Interviewer: What is the target, and where does the binder sit?

Designer: The target is CutA, a divalent-cation tolerance protein from Pseudomonadota. The binder, a nanobody, is modelled across a site made of helices, an adjoining loop and nearby strands. All structures and binding effects here are predicted, not measured.

Interviewer: The target sequence is: MAVIAVLTNLPDSETAFNLAREVVHLRLAACANVLAPATSFYRWEGREEQATEVPVLIKSTPECYVRLESAIRKLHPYSLPEIIAWPLEGSPAYLRWVEQECQPEGAAVPKP

The starting nanobody is: QVQLVESGGGLVQAGGSLRLSCAASGYTDSIWRMGWFRQAPGKEREGVAAMYAEVPYTLYADSVKGRFTISRDKGKNTVYLQMDSLKPEDTATYYCAAILRTGGRKAEIQWGQGTQVTVSS

Backbone model:
Amino acid sequence: MAVIAVLTNLPDSETAFNLAREVVHLRLAACANVLAPATSFYRWEGREEQATEVPVLIKSTPECYVRLESAIRKLHPYSLPEIIAWPLEGSPAYLRWVEQECQPEGAAVPKP
Amino acid sequence: QVQLVESGGGLVQAGGSLRLSCAASGYTDSIWRMGWFRQAPGKEREGVAAMYAEVPYTLYADSVKGRFTISRDKGKNTVYLQMDSLKPEDTATYYCAAILRTGGRKAEIQWGQGTQVTVSS
């Protein structure tokens, strides 16, 4: 049973909600949690910066990852968005549900 | 750099229709979202409708949903706002806007010059 978490940070709630809704709609994720705002500290172009961002925590599968990453890039306003992933362990029933809801081929589009 | 040129504004009676257009030129591959904002005198500028460049999704303000339709041509460089069932409350300067994916960890916004829409009773 293989499930992954994927984390991305959006600049505002509207963008985070749109991304979360869409990756679930496309069946590239079973669940996407829009979390409380975070303060991000980072270095960019030689300067230390900070910004408020809205984390989105996505539960998906390794089989969906490439398509999920592609969808995130299209739904994200940054040219270098944070997209990181790690394996999950958890209750067997929940992990089975994640696998059942995710469609590695994306939305239900007939194959030739 | 991206340039936006709006057209199609004017005077129309309540219940009527107008179609706004916004032609984008320059470095248009950087466009993440395009859409329309409006600002009535003495009010804050508000979002009206938007369309993502790379996915078939549109967004509408609640006040225009069902009356306004955003669309684009096959070339993706011109977006349109079809405004039907216009009300006097729709009177505003309408601005085309493009949100650009050029800043790494920042999104930049490019504005058009604005076009006036006046809806008379």

How do they meet?

Designer: We number sequentially along each chain, not by an antibody scheme. The binder's CDR1 and CDR2 loops face the helices, with its Trp32 against target Thr15, Leu75, His76 and Pro77. CDR3 follows the target loop around Ser79 and reaches the strands. This design is our first baseline.

Interviewer: Would it bind better or worse after mutating leucine 59 to glycine?

Designer: Neither; predicted binding is similar, so the baseline stays. Leu59 in CDR2 only grazes target Glu14 and Asn18, and glycine makes no lasting contact, so there seems little to lose.

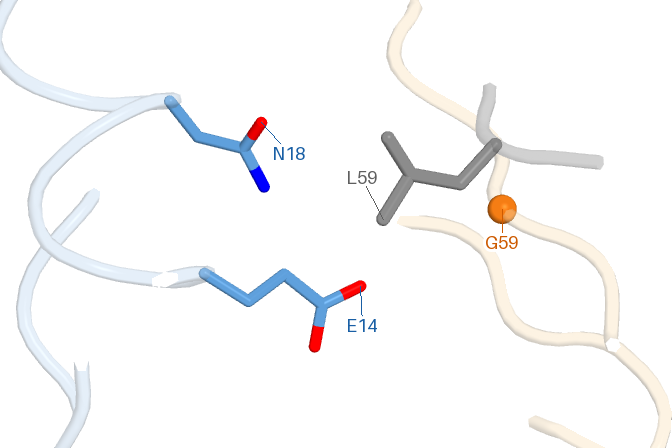
Leucine 59 to glycine, with the old side chain in gray, the new residue in orange, and target Glu14 and Asn18 in blue. The close-ups each come from a single predicted structure, whose polar contacts are dashed; the text goes by what most predictions agree on, which may be fewer bonds.

Interviewer: Is glycine 103 to tyrosine predicted to strengthen or weaken binding?

Designer: To weaken it. Gly103 in CDR3 brushes target Trp44 and Ser79. The tyrosine variant has no reliable pose, so we can only infer that the loop lacks room for a ring or needs glycine's flexibility.

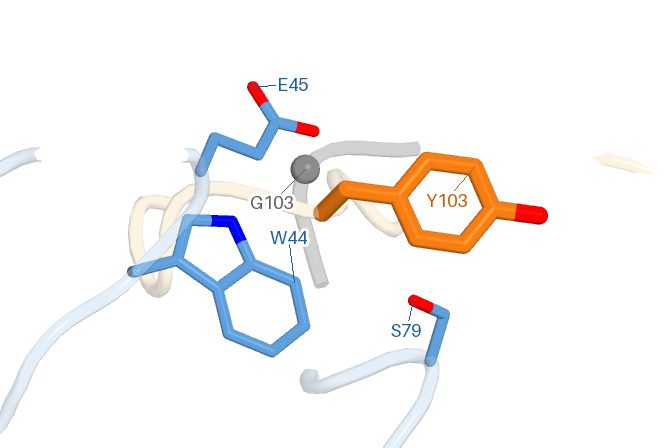
Glycine 103 to tyrosine, near target Trp44, Glu45 and Ser79.

Interviewer: Do glycine 104 to proline and isoleucine 109 to arginine together make a better binder?

Designer: Yes, predicted better, and both CDR3 mutations enter the baseline. Pro104 keeps glycine's backbone hydrogen bonds to target Ser79 and Leu80 while adding nonpolar packing against Trp44 and Leu80. Arg109 forms salt bridges with target Asp12 and Glu14, where isoleucine had no stable contact. Elsewhere, binder Leu59 settles against target Asn18, while binder Lys106 loses its bridge to target Glu49. Neither mutation can take the credit alone.

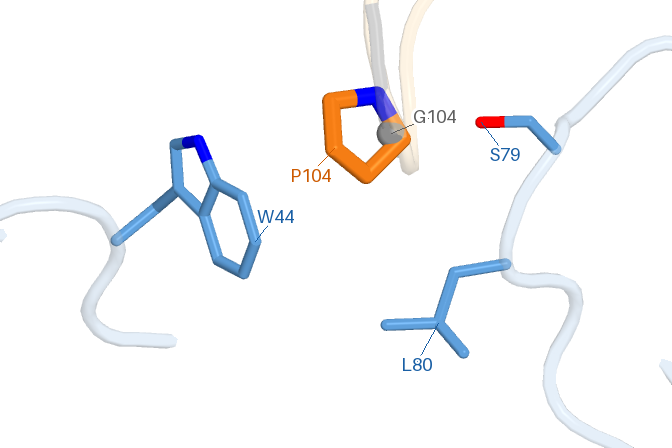
Glycine 104 to proline, near target Trp44, Ser79 and Leu80.

Interviewer: Is arginine 101 to tryptophan better, worse or the same as that baseline?

Designer: Far worse, in the prediction. Arg101 in CDR3 lies along target Pro77, Tyr78 and Ser79 and hydrogen-bonds to the backbone of Arg73, His76, Pro77 and Tyr78. The variant cannot be placed with confidence. A rigid indole probably cannot reach backbone oxygens as arginine's flexible, donor-rich side chain does.

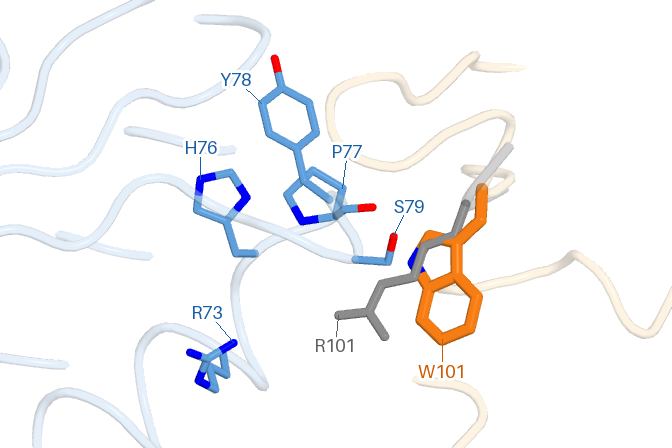
Arginine 101 to tryptophan, near target Arg73 and His76 through Ser79.

Interviewer: Would the nanobody bind better or worse after proline 56 to methionine?

Designer: Better, by prediction, so Met56 joins the baseline. This CDR2 position hardly meets the target: proline skims its Pro112, methionine its Glu22. However, binder Glu54 regains packing against target Lys74, and binder Tyr57 gains packing and a hydrogen bond with target Asn18. Removing proline may let the loop settle differently, though some contacts go, including binder Arg109's bridge to target Asp12.

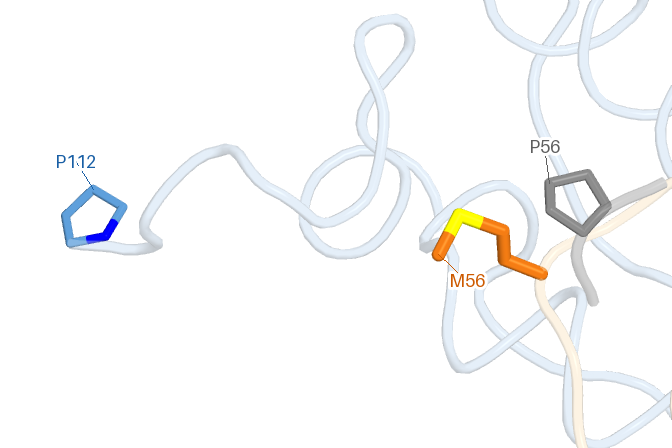
Proline 56 to methionine, shown with target Pro112.

Interviewer: Is tyrosine 57 to arginine, with leucine 59 to valine, predicted to strengthen or weaken binding?

Designer: To weaken it. In CDR2, Tyr57 touches target Asn18, Glu22 and Leu75, whereas Arg57 engages only Glu22, adding a salt bridge. The shorter Val59 loses leucine's contact with target Asn18. Pairing charges may not repay the lost packing, but this round cannot separate the mutations.

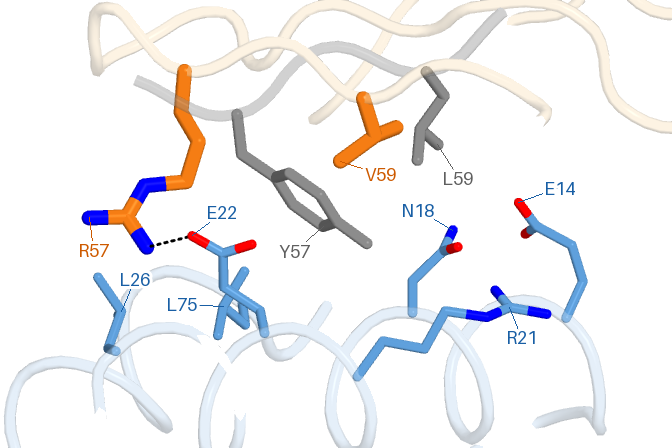
Tyrosine 57 to arginine and leucine 59 to valine, near target Asn18, Glu22 and Leu75.

Interviewer: Is the arginine 33 to isoleucine variant predicted to be the better binder?

Designer: No, predicted far worse. Arg33 in CDR1 forms a salt bridge with target Glu14. Isoleucine, short and uncharged, makes no steady contact, which suggests that this charge pair matters greatly.

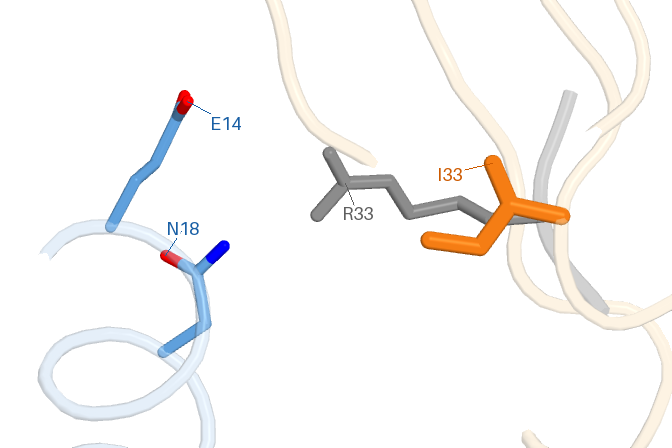
Arginine 33 to isoleucine, near target Glu14 and Asn18.

Interviewer: Is isoleucine 99 to valine better, worse or the same?

Designer: About the same, as computed, and the baseline keeps isoleucine. Neither residue holds a target contact from this CDR3 position, so trimming a methyl group plausibly changes little.

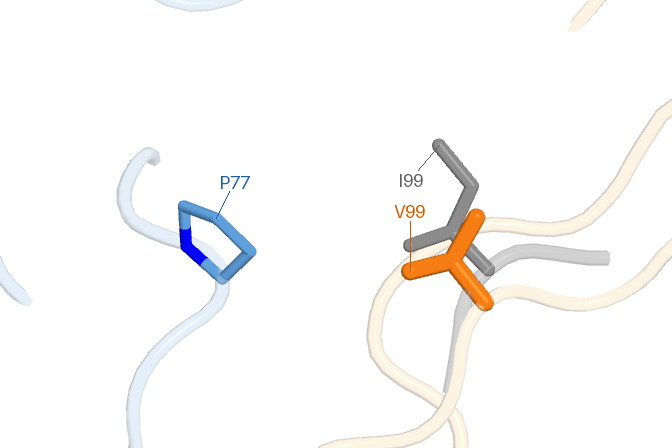
Isoleucine 99 to valine, shown with target Pro77.

Interviewer: Would binding be better or worse after tyrosine 57 to serine plus alanine 107 to tyrosine?

Designer: Neither; it is expected to be similar, and the pair is not kept. Ser57 trades tyrosine's contacts for a hydrogen bond to target Glu22. In CDR3, Tyr107 extends alanine's contact with target Pro77 to Pro11 and Tyr78, while binder Trp32 leaves target Thr15. Gains and losses may cancel.

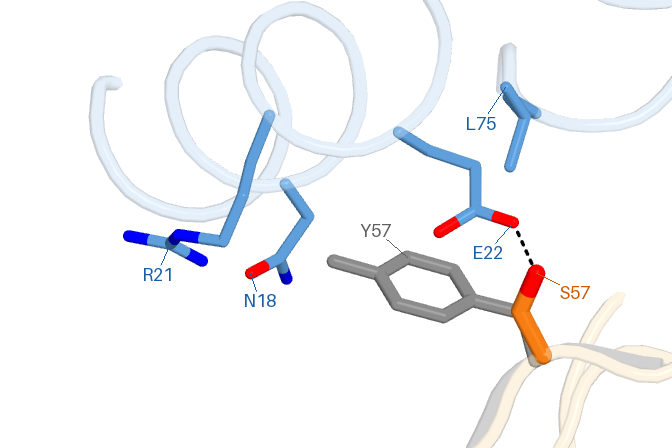
Tyrosine 57 to serine, near target Asn18, Arg21, Glu22 and Leu75.

Interviewer: Is alanine 107 to valine predicted to strengthen or weaken binding?

Designer: To weaken it. Valine keeps the contact with target Pro77 and adds Pro11. Binder Trp32 again leaves target Thr15, but that happened last round without a net penalty, so the contacts do not clearly explain this result.

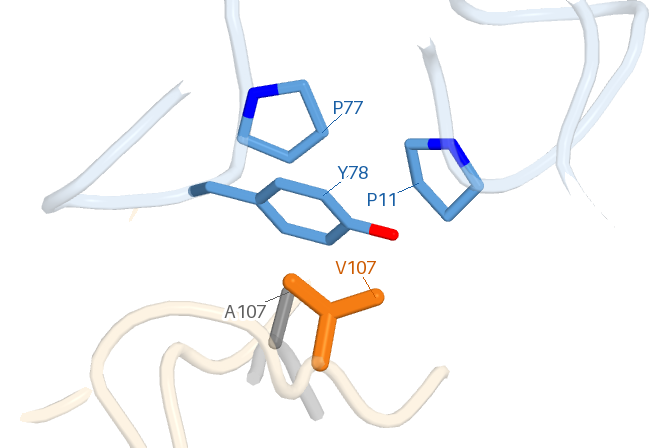
Alanine 107 to valine, near target Pro11, Pro77 and Tyr78.

Interviewer: Does arginine 33 to serine give a better binder?

Designer: No, predicted far worse. The salt bridge to target Glu14 disappears, the pose shifts, and binder Trp32 loses contacts with target Thr15 and Lys74. A polar replacement fares badly just as a nonpolar one does, pointing to arginine's charge and reach.

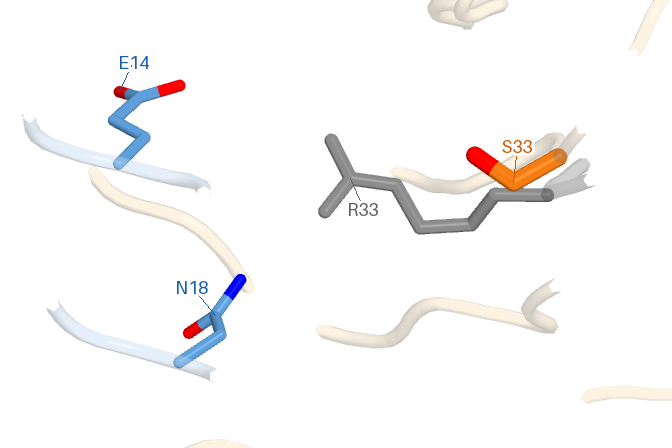
Arginine 33 to serine, near target Glu14 and Asn18.

Interviewer: Is tyrosine 57 to tryptophan, with arginine 101 to glutamine, better, worse or the same?

Designer: Worse, as modelled. Trp57 leaves target Asn18 and Glu22 to lie against Ala71, Lys74 and Leu75. Gln101 preserves the packing along the target loop, but bonds to the backbone of Pro77 instead of Arg73 and His76. Either mutation could be responsible.

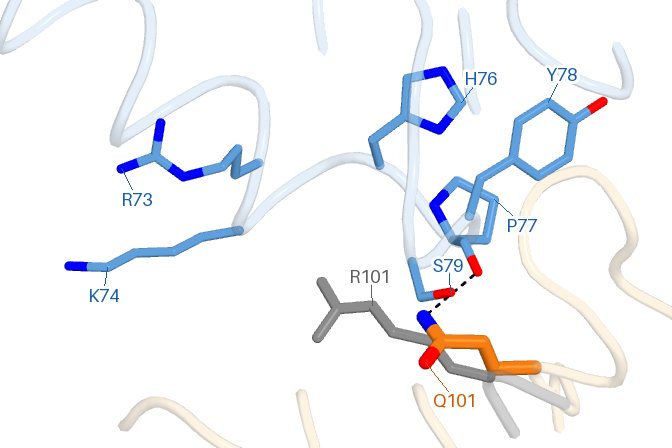
Arginine 101 to glutamine, near target Arg73, Lys74 and His76 through Ser79.

Interviewer: Would it bind better or worse after tyrosine 57 to lysine and proline 104 to valine?

Designer: Neither; the prediction is comparable, so the baseline stands. Lys57 gives up target Asn18 and Leu75 but forms a salt bridge with Glu22. Val104, like proline, rests against target Trp44 and Leu80 and keeps the backbone bond to Leu80, so another small nonpolar residue may serve there.

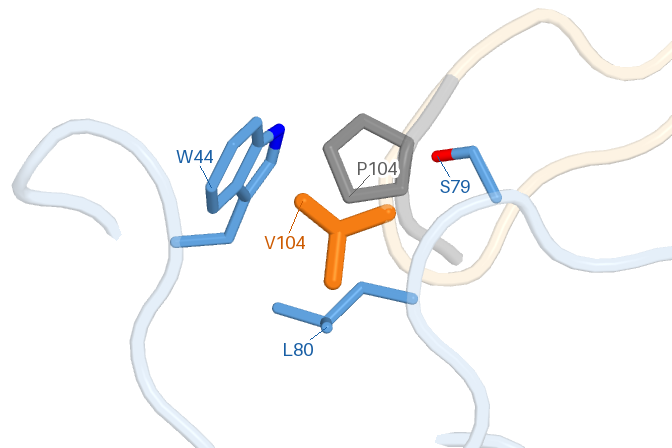
Proline 104 to valine, near target Trp44, Ser79 and Leu80.

Interviewer: Is arginine 105 to serine predicted to strengthen or weaken binding?

Designer: To weaken it greatly. Arg105 in CDR3 lies against target Tyr42 and Tyr78 and pairs with Glu53. The variant yields no trustworthy pose. Serine presumably lacks both the length to cover those rings and the charge to match the acid.

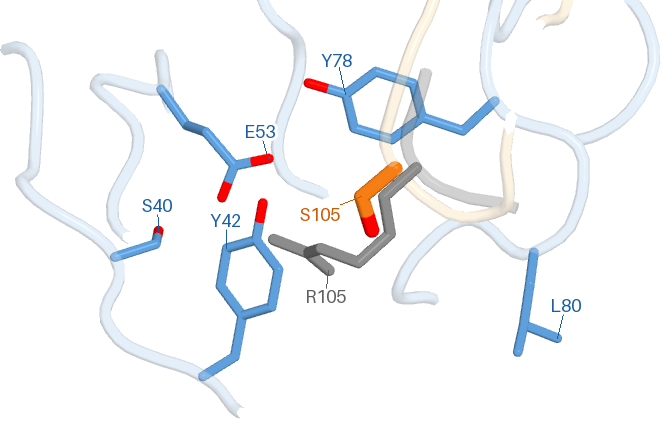
Arginine 105 to serine, near target Tyr42, Glu53 and Tyr78.

Interviewer: Is the tyrosine 57 to leucine variant predicted to be the better binder?

Designer: Yes, predicted better, and it becomes the baseline. Leucine retains packing against target Glu22 but drops tyrosine's contacts with Asn18 and Leu75. The contacts do not explain the gain; perhaps leucine simply fits more easily beside the helix.

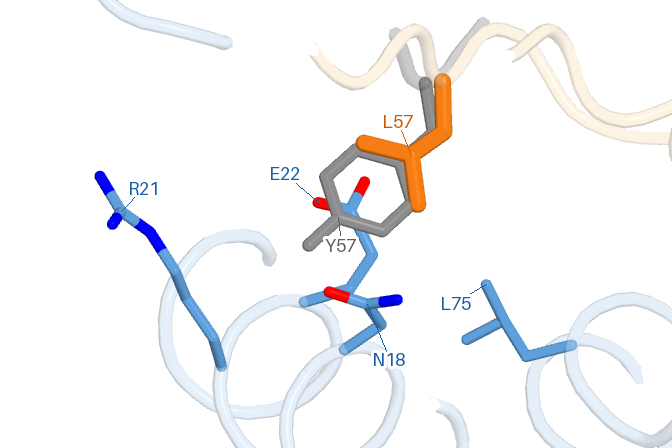
Tyrosine 57 to leucine, near target Asn18, Arg21, Glu22 and Leu75.

Interviewer: Is tyrosine 52 to glycine better, worse or the same?

Designer: Predicted far worse. Tyr52 in CDR2 rests on target Leu75, and the glycine variant has no dependable placement. Removing the ring probably costs hydrophobic packing and may loosen the loop.

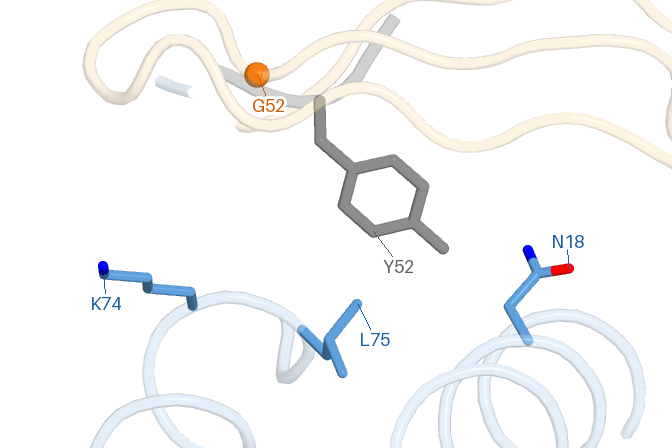
Tyrosine 52 to glycine, near target Asn18, Lys74 and Leu75.

Interviewer: Which design comes out best overall?

Designer: The one carrying proline 56 to methionine, tyrosine 57 to leucine, glycine 104 to proline and isoleucine 109 to arginine. It is predicted to bind far better than the start, with moderate confidence in its interface. Its sequence is: QVQLVESGGGLVQAGGSLRLSCAASGYTDSIWRMGWFRQAPGKEREGVAAMYAEVMLTLYADSVKGRFTISRDKGKNTVYLQMDSLKPEDTATYYCAAILRTGPRKAERQWGQGTQVTVSS

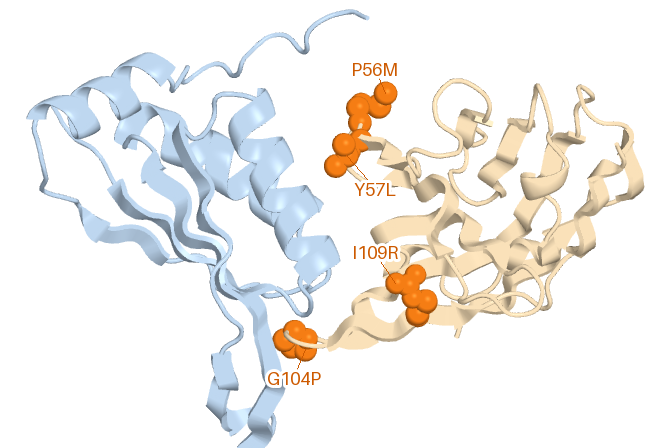
The final complex, with the target pale blue, the binder pale orange and side chains that differ from the start as orange spheres.

Interviewer: What does this target want from a binder?

Designer: The predictions favor long, positive side chains at the main anchors: binder Arg33 for target Glu14, Arg105 for target Glu53 and its neighboring tyrosines, and Arg101 for the target backbone around His76. They also favor keeping binder Tyr52's ring against target Leu75. Binder Trp32 packs broadly nearby, though no round tests it.

Around those anchors, they favor methionine at binder position 56, leucine at 57, and a compact nonpolar residue at 104 facing target Trp44 and Leu80. That last preference is less certain, since Pro104 arrives together with Arg109, whose own salt bridges do not persist in the final model.

They argue against shrinking the anchors or putting tryptophan at 101, tyrosine at 103 or valine at 107. An added contact does not by itself mean better predicted binding.